# Side-chain changes at the interface of a minibinder and a Bacteroidota toxin

Target, a Bacteroidota toxin or possibly one domain of it: MVTKEVVEAFLKEFHQKLKIFSIIFRDDRGKNAQTLAELEITPKYRETVIKEIKVEDYCQGPIVDTLNHMGDMWVFGKDIKGQEVYIKISLGQENTNTICVSFHIAEYKMNYKFKGEKQ

Starting minibinder, 93 residues: SMSEAELEALIKKKVRALMKVLKEMGYLDPEREKFFEDALNSPEFDAEKMAEELHSFLQDLEGLTKEERKAIKAAFQEVIKVNEKIEAVKAAQ

Predicted starting complex, target first:
Amino acid sequence: MVTKEVVEAFLKEFHQKLKIFSIIFRDDRGKNAQTLAELEITPKYRETVIKEIKVEDYCQGPIVDTLNHMGDMWVFGKDIKGQEVYIKISLGQENTNTICVSFHIAEYKMNYKFKGEKQ
Amino acid sequence: SMSEAELEALIKKKVRALMKVLKEMGYLDPEREKFFEDALNSPEFDAEKMAEELHSFLQDLEGLTKEERKAIKAAFQEVIKVNEKIEAVKAAQ
Repeated sequence: MVTKEVVEAFLKEFHQKLKIFSIIFRDDRGKNAQTLAELEITPKYRETVIKEIKVEDYCQGPIVDTLNHMGDMWVFGKDIKGQEVYIKISLGQENTNTICVSFHIAEYKMNYKFKGEKQ
Repeated sequence: SMSEAELEALIKKKVRALMKVLKEMGYLDPEREKFFEDALNSPEFDAEKMAEELHSFLQDLEGLTKEERKAIKAAFQEVIKVNEKIEAVKAAQ
């Protein structure tokens, strides 16, 4: 079971690693590139959004990556200009960049497990 | 009212229907199909985890036509409806 504390620990490590090794975007002419154009935001602003992800934004993860060796993937949601944006990120391999796997307008309603008043 | 075991059988049926739709449209490669089939046949099957895995897979699909998106959403909604009933039964116990 994924707890709030587990997500907080992931985000702490992710943000620290992002600061040291930076982040790459898996943007193979897909939804991620279209999202920047549709929202009229810059790649720099997209990175800022990712740096500000909080535990309340958590939706799903870890998702095991058996195909691409990117490590576990974690899903968050953010509101950008009134649009719900689906964000999937990973720590990546040891001593290398972090990875943003997905950054696009959500196709399906996202469920936030820690948003709002919590016990 | 359906038991948890009956709902589990129902959600597996709905998941297989969604997989059939995806496969017929060309969006379900053999490796992903095997992943879902293995999960469906596992004694450790977890309906909520299955719904979350499908949600993640569907979110990143690209190149869908309007009609394909509509059909996939309808099939996925059936999975979600049964999962909600399963969670309700678990919460009542």

The site on the target includes a strand surface bearing Tyr86, Lys88, Ser102 and His104, a basic segment from Arg29 to Lys31, and two loop regions, Gln60 to His69 and Ala106 to Lys113. The binder faces it with helix 3, the loop that follows, and parts of helices 2 and 4.

All structures and effects described here are computed, with no laboratory measurement. Each design is made from, and compared with, the parent sequence, meaning the best sequence so far.

## Helix 3 and the centre of the site

Design 1 changes glutamate 53 to aspartate, histidine 55 to glutamate and glutamine 59 to asparagine. In the starting binder, Glu53 grazes target Gln60 and Ile63, and His55 hydrogen-bonds to the backbone of target Lys109. Binder Gln59 rests against target Tyr86, Glu107 and Tyr108 and hydrogen-bonds to the backbone of the latter two, while its own backbone bonds to target Lys31 and His104. What follows for predicted binding is severe impairment. No reliable binding geometry emerges. Asparagine may be too short to replace glutamine, but the three changes cannot be separated.

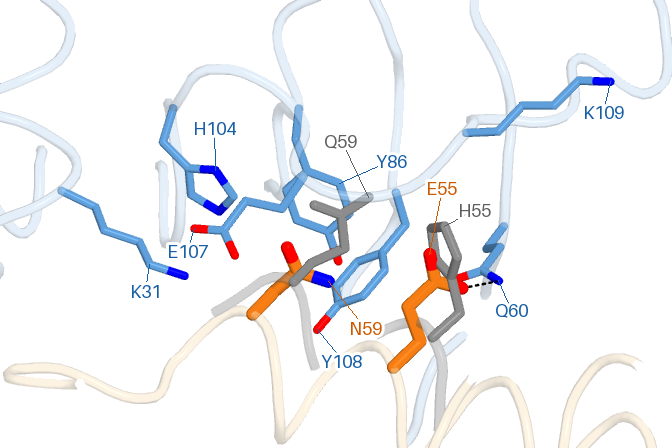
Glutamine 59 to asparagine and histidine 55 to glutamate, with old side chains gray, new ones orange, and target residues, including Tyr86, Tyr108 and Lys109, blue. These views use one predicted model apiece and draw its polar contacts as dashes; the description keeps to bonds found in a majority of the models.

Design 2 changes serine 56 to aspartate and alanine 71 to glutamate. Binder Ser56 hydrogen-bonds to target Lys88, whereas Ala71, in helix 4, has no persistent contact. Set against the parent sequence, the variant is predicted to be a roughly equivalent binder, and it is not retained. The new Asp56 forms a salt bridge with target Lys88, hydrogen-bonds to Tyr86 and lies against Ile63. The cost of stripping water from a carboxylate may offset these additions.

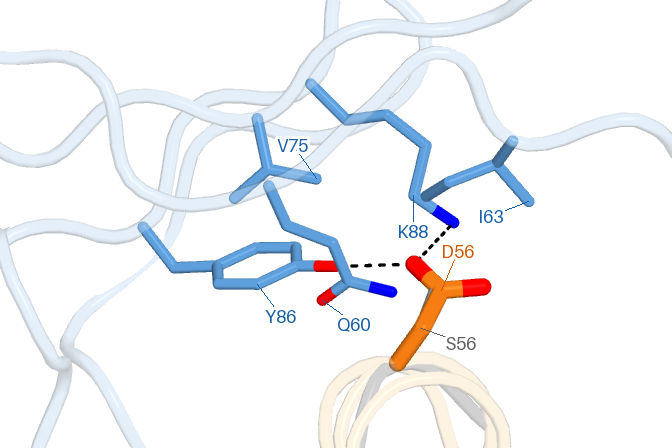
Serine 56 to aspartate, with target Ile63, Tyr86 and Lys88.

Design 3 changes only glutamine 59 to glutamate, at the helix 3 position that meets target Tyr86 and the backbone of Glu107 and Tyr108. Our calculations indicate that this change strongly favors complex formation, and the design becomes the parent sequence. Binder Glu59 preserves the glutamine's contacts and also packs against target His104 and Ala106. Binder Glu62 gains a hydrogen bond to the backbone of target Lys31, while binder His55 loses its bond to target Lys109. Glutamate has the same reach as glutamine, but both of its terminal atoms accept hydrogen bonds, which probably suits the backbone NH groups of the target loop.

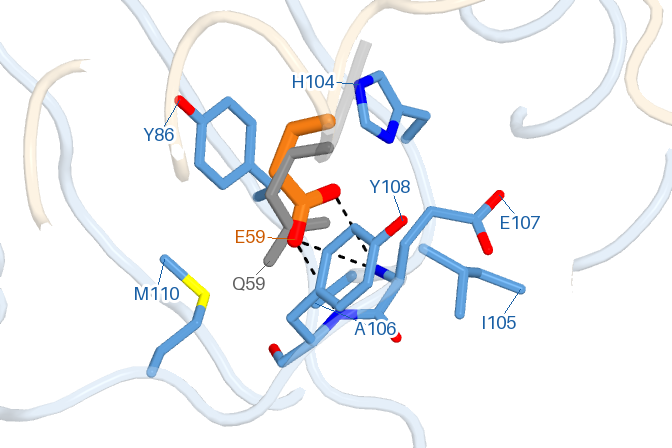
Glutamine 59 to glutamate, with target Tyr86 and His104 through Tyr108.

Design 4 changes alanine 5 to glutamate, glutamate 59 to asparagine and arginine 69 to lysine. In the binder, Ala5 of helix 1 has no lasting contact, and Glu59 holds the target loop just described. Arg69 of helix 4 pairs with target Glu107, close to the like charge of Lys31. Our reading of the prediction is a probable large loss in affinity. The binder cannot be placed with confidence. Loss of length and charge at position 59 is a plausible cause, although it is not tested alone.

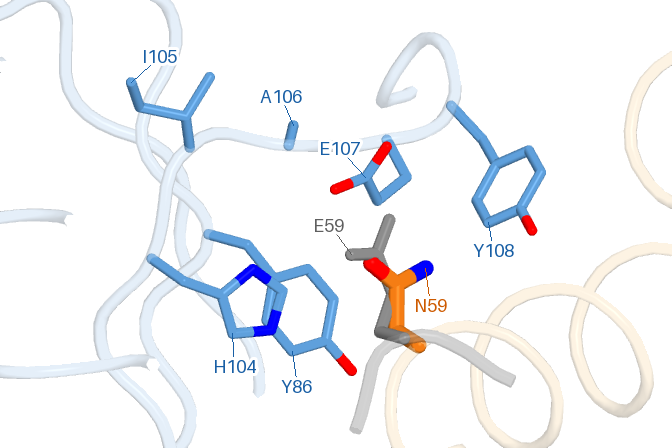
Glutamate 59 to asparagine, with target Tyr86, His104, Glu107 and Tyr108.

## Helix 2 and the end of helix 3

Design 5 changes glutamate 31 to leucine in helix 2, where the glutamate leans on target Leu67. The modelled interaction keeps about the same strength, and the parent sequence stands. The new Leu31 only brushes target Leu67, suggesting that a hydrophobic side chain offers little unless it is positioned to pack closely.

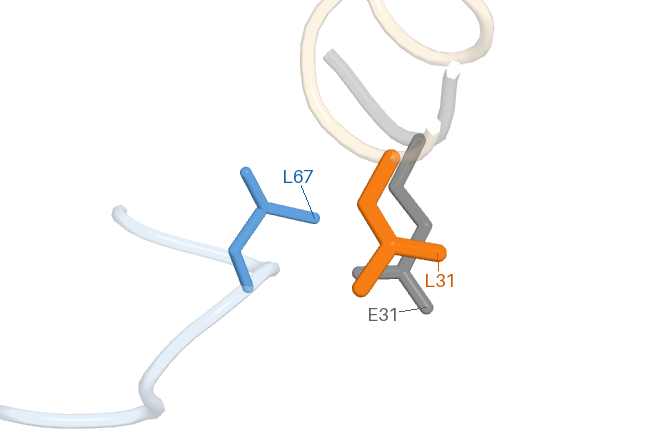
Glutamate 31 to leucine, with target Leu67.

Design 6 changes glutamate 62 to threonine in the loop after helix 3. The glutamate lies over target Gly30 and Lys31 and hydrogen-bonds to the Lys31 backbone. Here the change lowers predicted binding. The threonine contacts target Arg29 and Lys31 without making that bond, and binder Asp60 loses its hydrogen bond to target His104. A short, neutral side chain probably matches this basic segment less well than a long, acidic one.

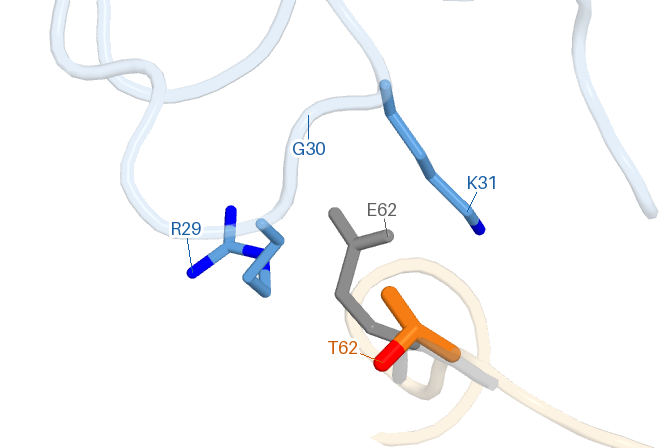
Glutamate 62 to threonine, with target Arg29, Gly30 and Lys31.

Design 7 changes arginine 32 to valine and glutamate 53 to glutamine. Binder Arg32, in helix 2, forms a salt bridge with target Asp65 and contacts Leu67, while binder Glu53 skims target Ile63, Val64 and Asp65. The predicted result is enhanced binding, and both changes enter the parent sequence. The valine makes only marginal contact, but the glutamine settles against target Ile63 and Val64 and hydrogen-bonds to the Val64 backbone. Binder Glu31 gains a hydrogen bond to target His69, and binder Phe35 now meets target Val64. Removing a negative charge near target Asp65 and shortening a bulky side chain may let this loop sit closer, though neither change can be credited alone.

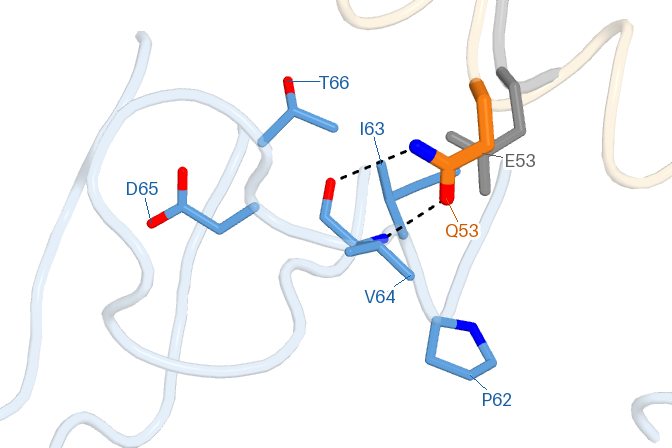
Glutamate 53 to glutamine, with target Pro62 through Thr66.

Design 8 changes glutamate 31 to asparagine and aspartate 60 to asparagine. Binder Glu31 bonds to target His69. Binder Asp60, at the end of helix 3, forms salt bridges with target Arg29 and Lys88 and hydrogen bonds with Ser102 and His104. Relative to the parent sequence, the variant is predicted to be a far weaker binder. It yields no dependable complex. Since asparagine preserves the shape of aspartate, and position 31 tolerates leucine in an earlier background, the missing charge at position 60 is the likelier explanation.

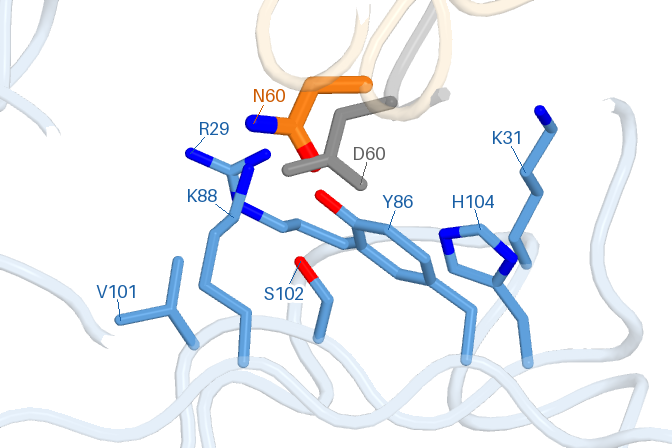
Aspartate 60 to asparagine, overlaid on the parent pose, with target Arg29, Lys88, Ser102 and His104.

Design 9 changes phenylalanine 35 to methionine and glutamate 62 to glutamine. Binder Phe35, in helix 2, covers target Val64 and Thr66, and binder Glu62 hydrogen-bonds to the backbone of target Gly30 and Lys31. The calculations indicate that the pair disfavors complex formation. The methionine retains only target Thr66, and the glutamine scarcely engages the basic segment. Binder Glu31 also loses its hydrogen bond, and binder Gln53 its packing. The result fits a preference for charge at position 62, but looser packing around helix 2 may contribute.

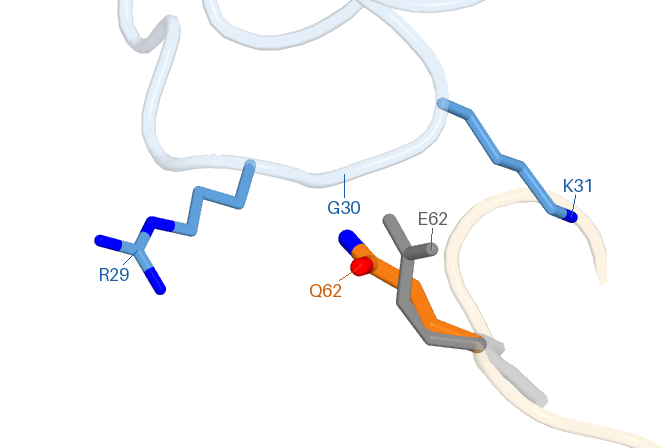
Glutamate 62 to glutamine, with target Arg29, Gly30 and Lys31.

## Around target Tyr108 and the strand surface

Design 10 changes valine 32 to phenylalanine and glutamate 59 to arginine. Binder Val32 lightly touches target Thr66 and Leu67, while binder Glu59 sits among target Tyr86, His104 and Ala106 through Tyr108. We read the outcome as a probable steep fall in predicted affinity. No well-defined pose is found. Arginine is a long, positive hydrogen-bond donor and would seem ill suited to a site offering backbone NH groups, although crowding by the phenylalanine is also possible.

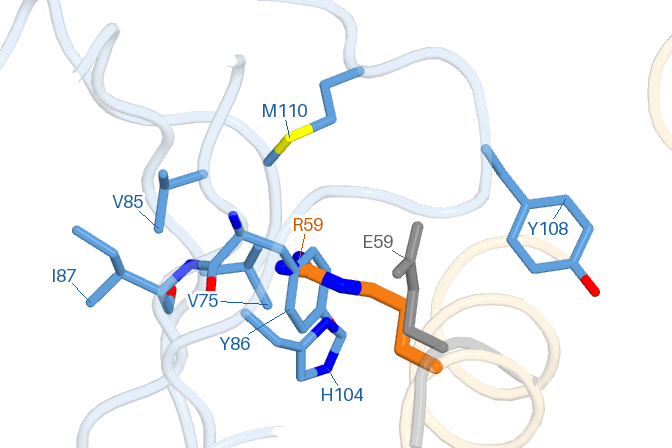
Glutamate 59 to arginine, overlaid on the parent pose, with target Tyr86, His104 and Tyr108.

Design 11 changes histidine 55 to valine in helix 3 and lysine 73 to valine in helix 4. Both original residues contact target Tyr108. The histidine also packs against and hydrogen-bonds to target Gln60, and the lysine bonds to the backbone of target Glu107. The modelled interaction loses much of its strength against the parent sequence. Both valines still meet target Tyr108, but the hydrogen bonds are gone, suggesting that nonpolar contact alone is insufficient at one or both positions.

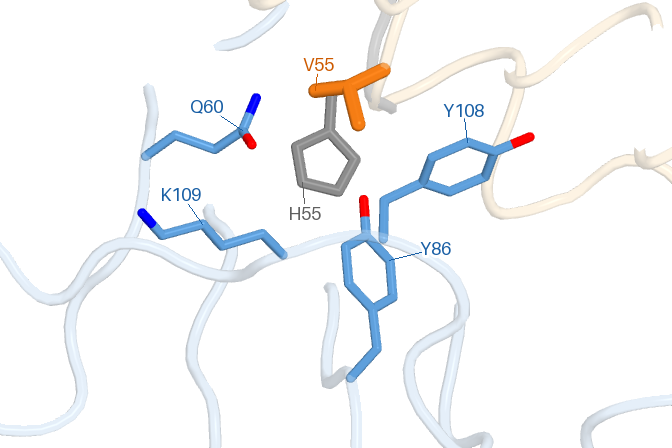
Histidine 55 to valine, with target Gln60, Tyr86, Tyr108 and Lys109.

Design 12 changes aspartate 60 to tyrosine and glutamate 62 to methionine. The aspartate links target Arg29, Lys88, Ser102 and His104, and the glutamate bonds to the target backbone at Gly30 and Lys31. Here the changes sharply lower predicted binding. The binder's placement becomes uncertain, plausibly because bulky, neutral side chains leave a basic patch without its acidic partners.

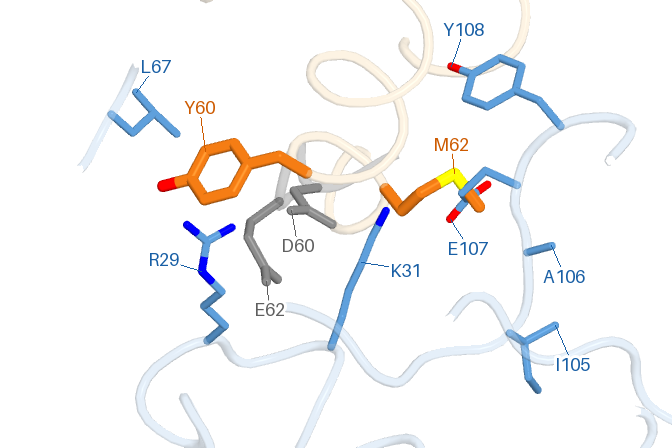
Aspartate 60 to tyrosine and glutamate 62 to methionine, overlaid on the parent pose, with target residues including Arg29 and Lys31.

Design 13 changes histidine 55 to glutamine, leucine 58 to histidine and glutamate 59 to tyrosine. All three original helix 3 residues lie against target Tyr108, with the histidine also bonding to Gln60 and the glutamate to the loop backbone. The computed consequence is greatly impaired binding. There is no trustworthy pose to inspect, but a tyrosine ring may not fit where the carboxylate sits, and position 58 may tolerate polarity poorly.

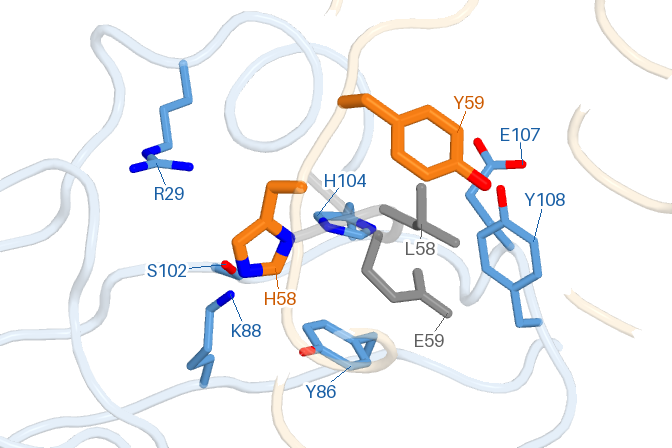
Glutamate 59 to tyrosine and leucine 58 to histidine, overlaid on the parent pose, with target Tyr86, His104 and Tyr108.

Design 14 changes phenylalanine 35 to methionine and leucine 58 to lysine. The phenylalanine rests on target Val64 and Thr66, and the leucine on target Tyr108. Compared with the parent sequence, this variant is expected to be a much weaker binder. The methionine keeps both partners, but the lysine trades target Tyr108 for a salt bridge with Glu107, and the binder shifts. Binder Glu48 and Glu52 find new contacts, while bonds from binder Glu31, Glu52 and His55 to target His69, Lys113 and Gln60, respectively, are lost. The new charge pair apparently cannot compensate for the disturbed arrangement.

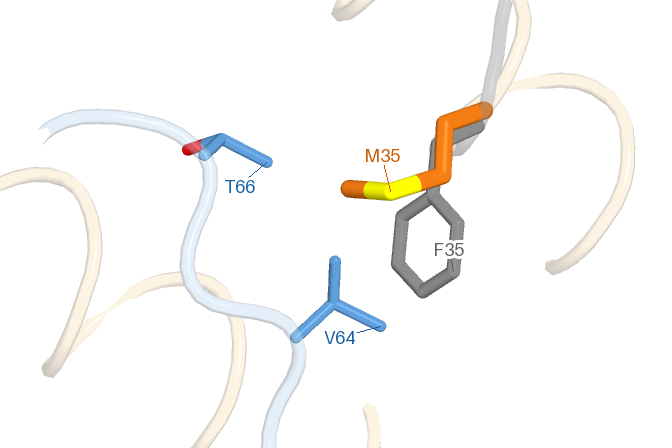
Phenylalanine 35 to methionine, with the parent binder overlaid on the new pose beside target Val64 and Thr66.

## Helices 3 and 4 and the flanking target loops

Design 15 changes arginine 69 to lysine and isoleucine 72 to alanine, both in helix 4. The arginine forms a salt bridge with target Glu107, and the isoleucine just reaches target Tyr108. Our assessment is a probable loss in predicted affinity. The lysine keeps the salt bridge and the alanine remains in marginal contact, although binder His55 stops packing against target Gln60. These contacts do not clearly explain the decline.

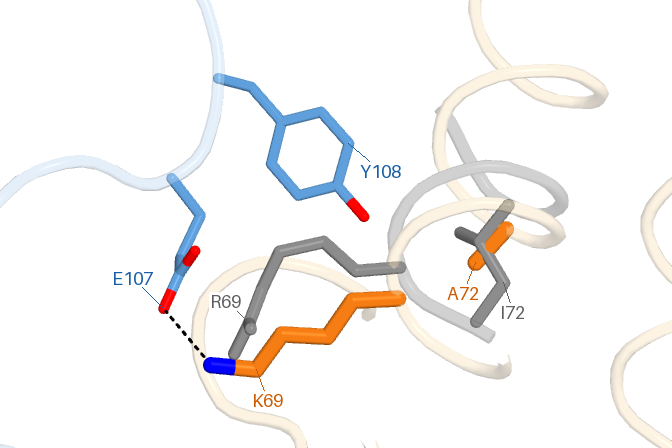
Arginine 69 to lysine and isoleucine 72 to alanine, with target Glu107 and Tyr108.

Design 16 changes glutamate 48 to glutamine, serine 56 to threonine and leucine 58 to methionine, all in helix 3. The glutamate pairs with target Lys113, the serine meets target Ile63 and Lys88, and the leucine abuts target Tyr108. The computed interaction is far weaker than that of the parent sequence. The threonine and methionine keep their partners, and the threonine adds a bond to target Tyr86, but the glutamine has no stable contact. Binder Gln53 releases target Val64, and binder Glu31 releases target His69. The missing salt bridge and the loosened loop may both matter.

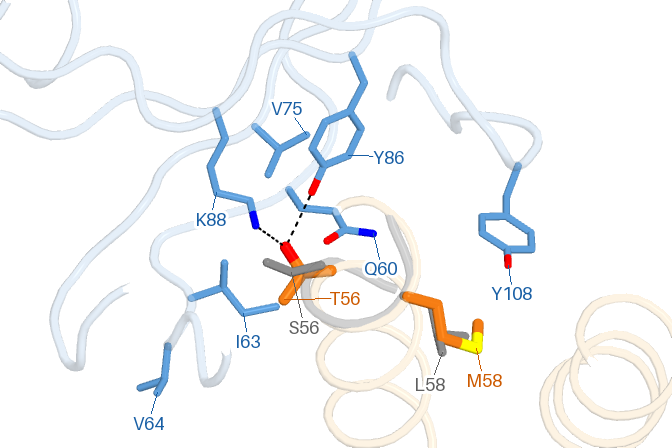
Serine 56 to threonine and leucine 58 to methionine, with target Ile63, Tyr86, Lys88 and Tyr108.

Design 17 changes tyrosine 27 to arginine, aspartate 29 to proline and lysine 73 to arginine. In the binder loop before helix 2, Tyr27 has no regular partner and Asp29 grazes target Leu67. Binder Lys73 contacts target Tyr108 and the Glu107 backbone. Here the changes raise predicted binding, and all three pass into the parent sequence. Binder Arg73 keeps the lysine's contacts and adds a salt bridge with target Glu107. Binder Pro29 and Val32 now pack against target Leu67, while binder Arg27 remains unengaged. Either the charge pair or the added nonpolar contact could account for the gain.

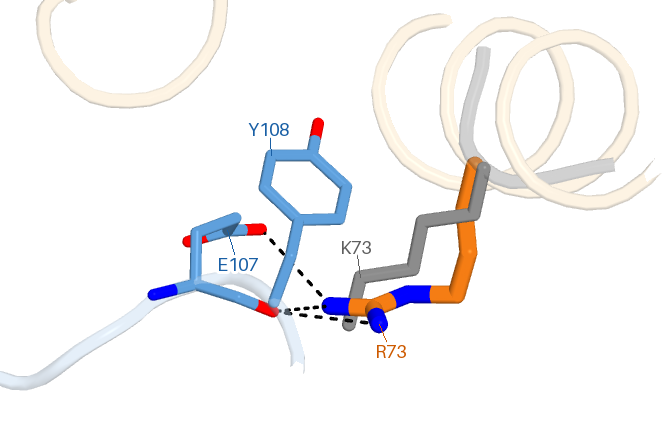
Lysine 73 to arginine, with target Glu107 and Tyr108.

Design 18 changes glutamine 53 to asparagine, serine 56 to aspartate and glutamate 59 to asparagine. The glutamine holds target Ile63 and Val64, the serine target Ile63 and Lys88, and the glutamate target Tyr86, His104 and Ala106 through Tyr108. What follows is a large predicted impairment of binding. The new Asp56 bonds to target Tyr86 and Lys88, as in design 2. However, binder Asn53 loses target Ile63 and Val64, binder Asn59 loses target Ala106 and Tyr108, and binder Pro29 and Phe35 lose their packing. Both asparagines are probably too short to sustain the original contacts.

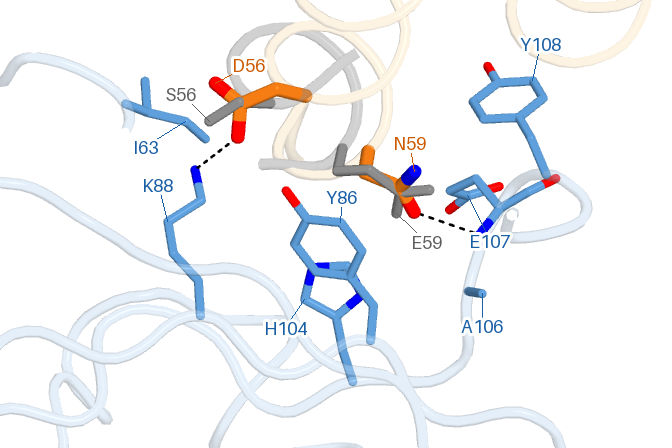
Glutamate 59 to asparagine and serine 56 to aspartate, with target Tyr86, Lys88, His104 and Glu107.

## The whole interface

Design 17 is the best overall, with a confidently modelled interface and far better predicted binding than the start. It carries tyrosine 27 to arginine, aspartate 29 to proline, arginine 32 to valine, glutamate 53 to glutamine, glutamine 59 to glutamate and lysine 73 to arginine.

Final sequence: SMSEAELEALIKKKVRALMKVLKEMGRLPPEVEKFFEDALNSPEFDAEKMAEQLHSFLEDLEGLTKEERKAIRAAFQEVIKVNEKIEAVKAAQ

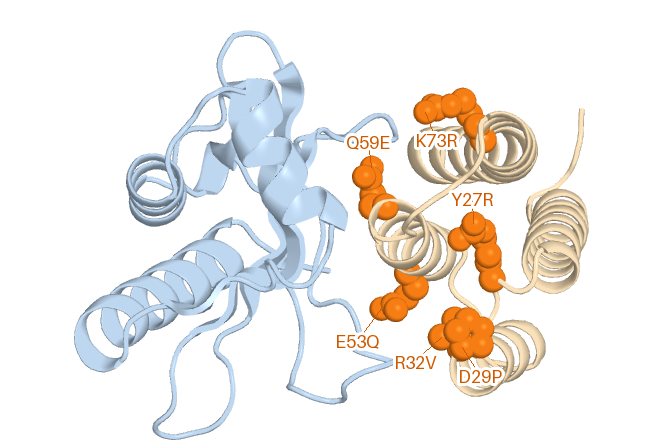
The final complex, with the target pale blue, the binder pale orange and side chains that differ from the start as orange spheres.

The predictions favor an acidic cluster around the end of binder helix 3: Glu59 against the backbone of target Glu107 and Tyr108, binder Asp60 between target Arg29 and Lys88, and binder Glu62 at target Gly30 and Lys31. Single changes support the choices at positions 59 and 62, whereas the other preferences are inferred from contacts and combined changes.

Around this cluster, the favored binder surrounds target Tyr108 with its own His55, Leu58, Arg73 and Phe76. It offers arginines 69 and 73 to target Glu107, and glutamates 48 and 52 to target Lys113. It meets the target loop from Ile63 to Leu67 with uncharged side chains: glutamine at 53, a small serine at 56, and nonpolar residues at 29, 32 and 35.

The predictions disfavor designs that shorten or enlarge binder Glu59, remove the charge at 60 or 62, put a polar residue at 58, or strip the hydrogen-bonding groups from 55 and 73 together. An added salt bridge does not by itself ensure better predicted binding, particularly when existing packing is lost.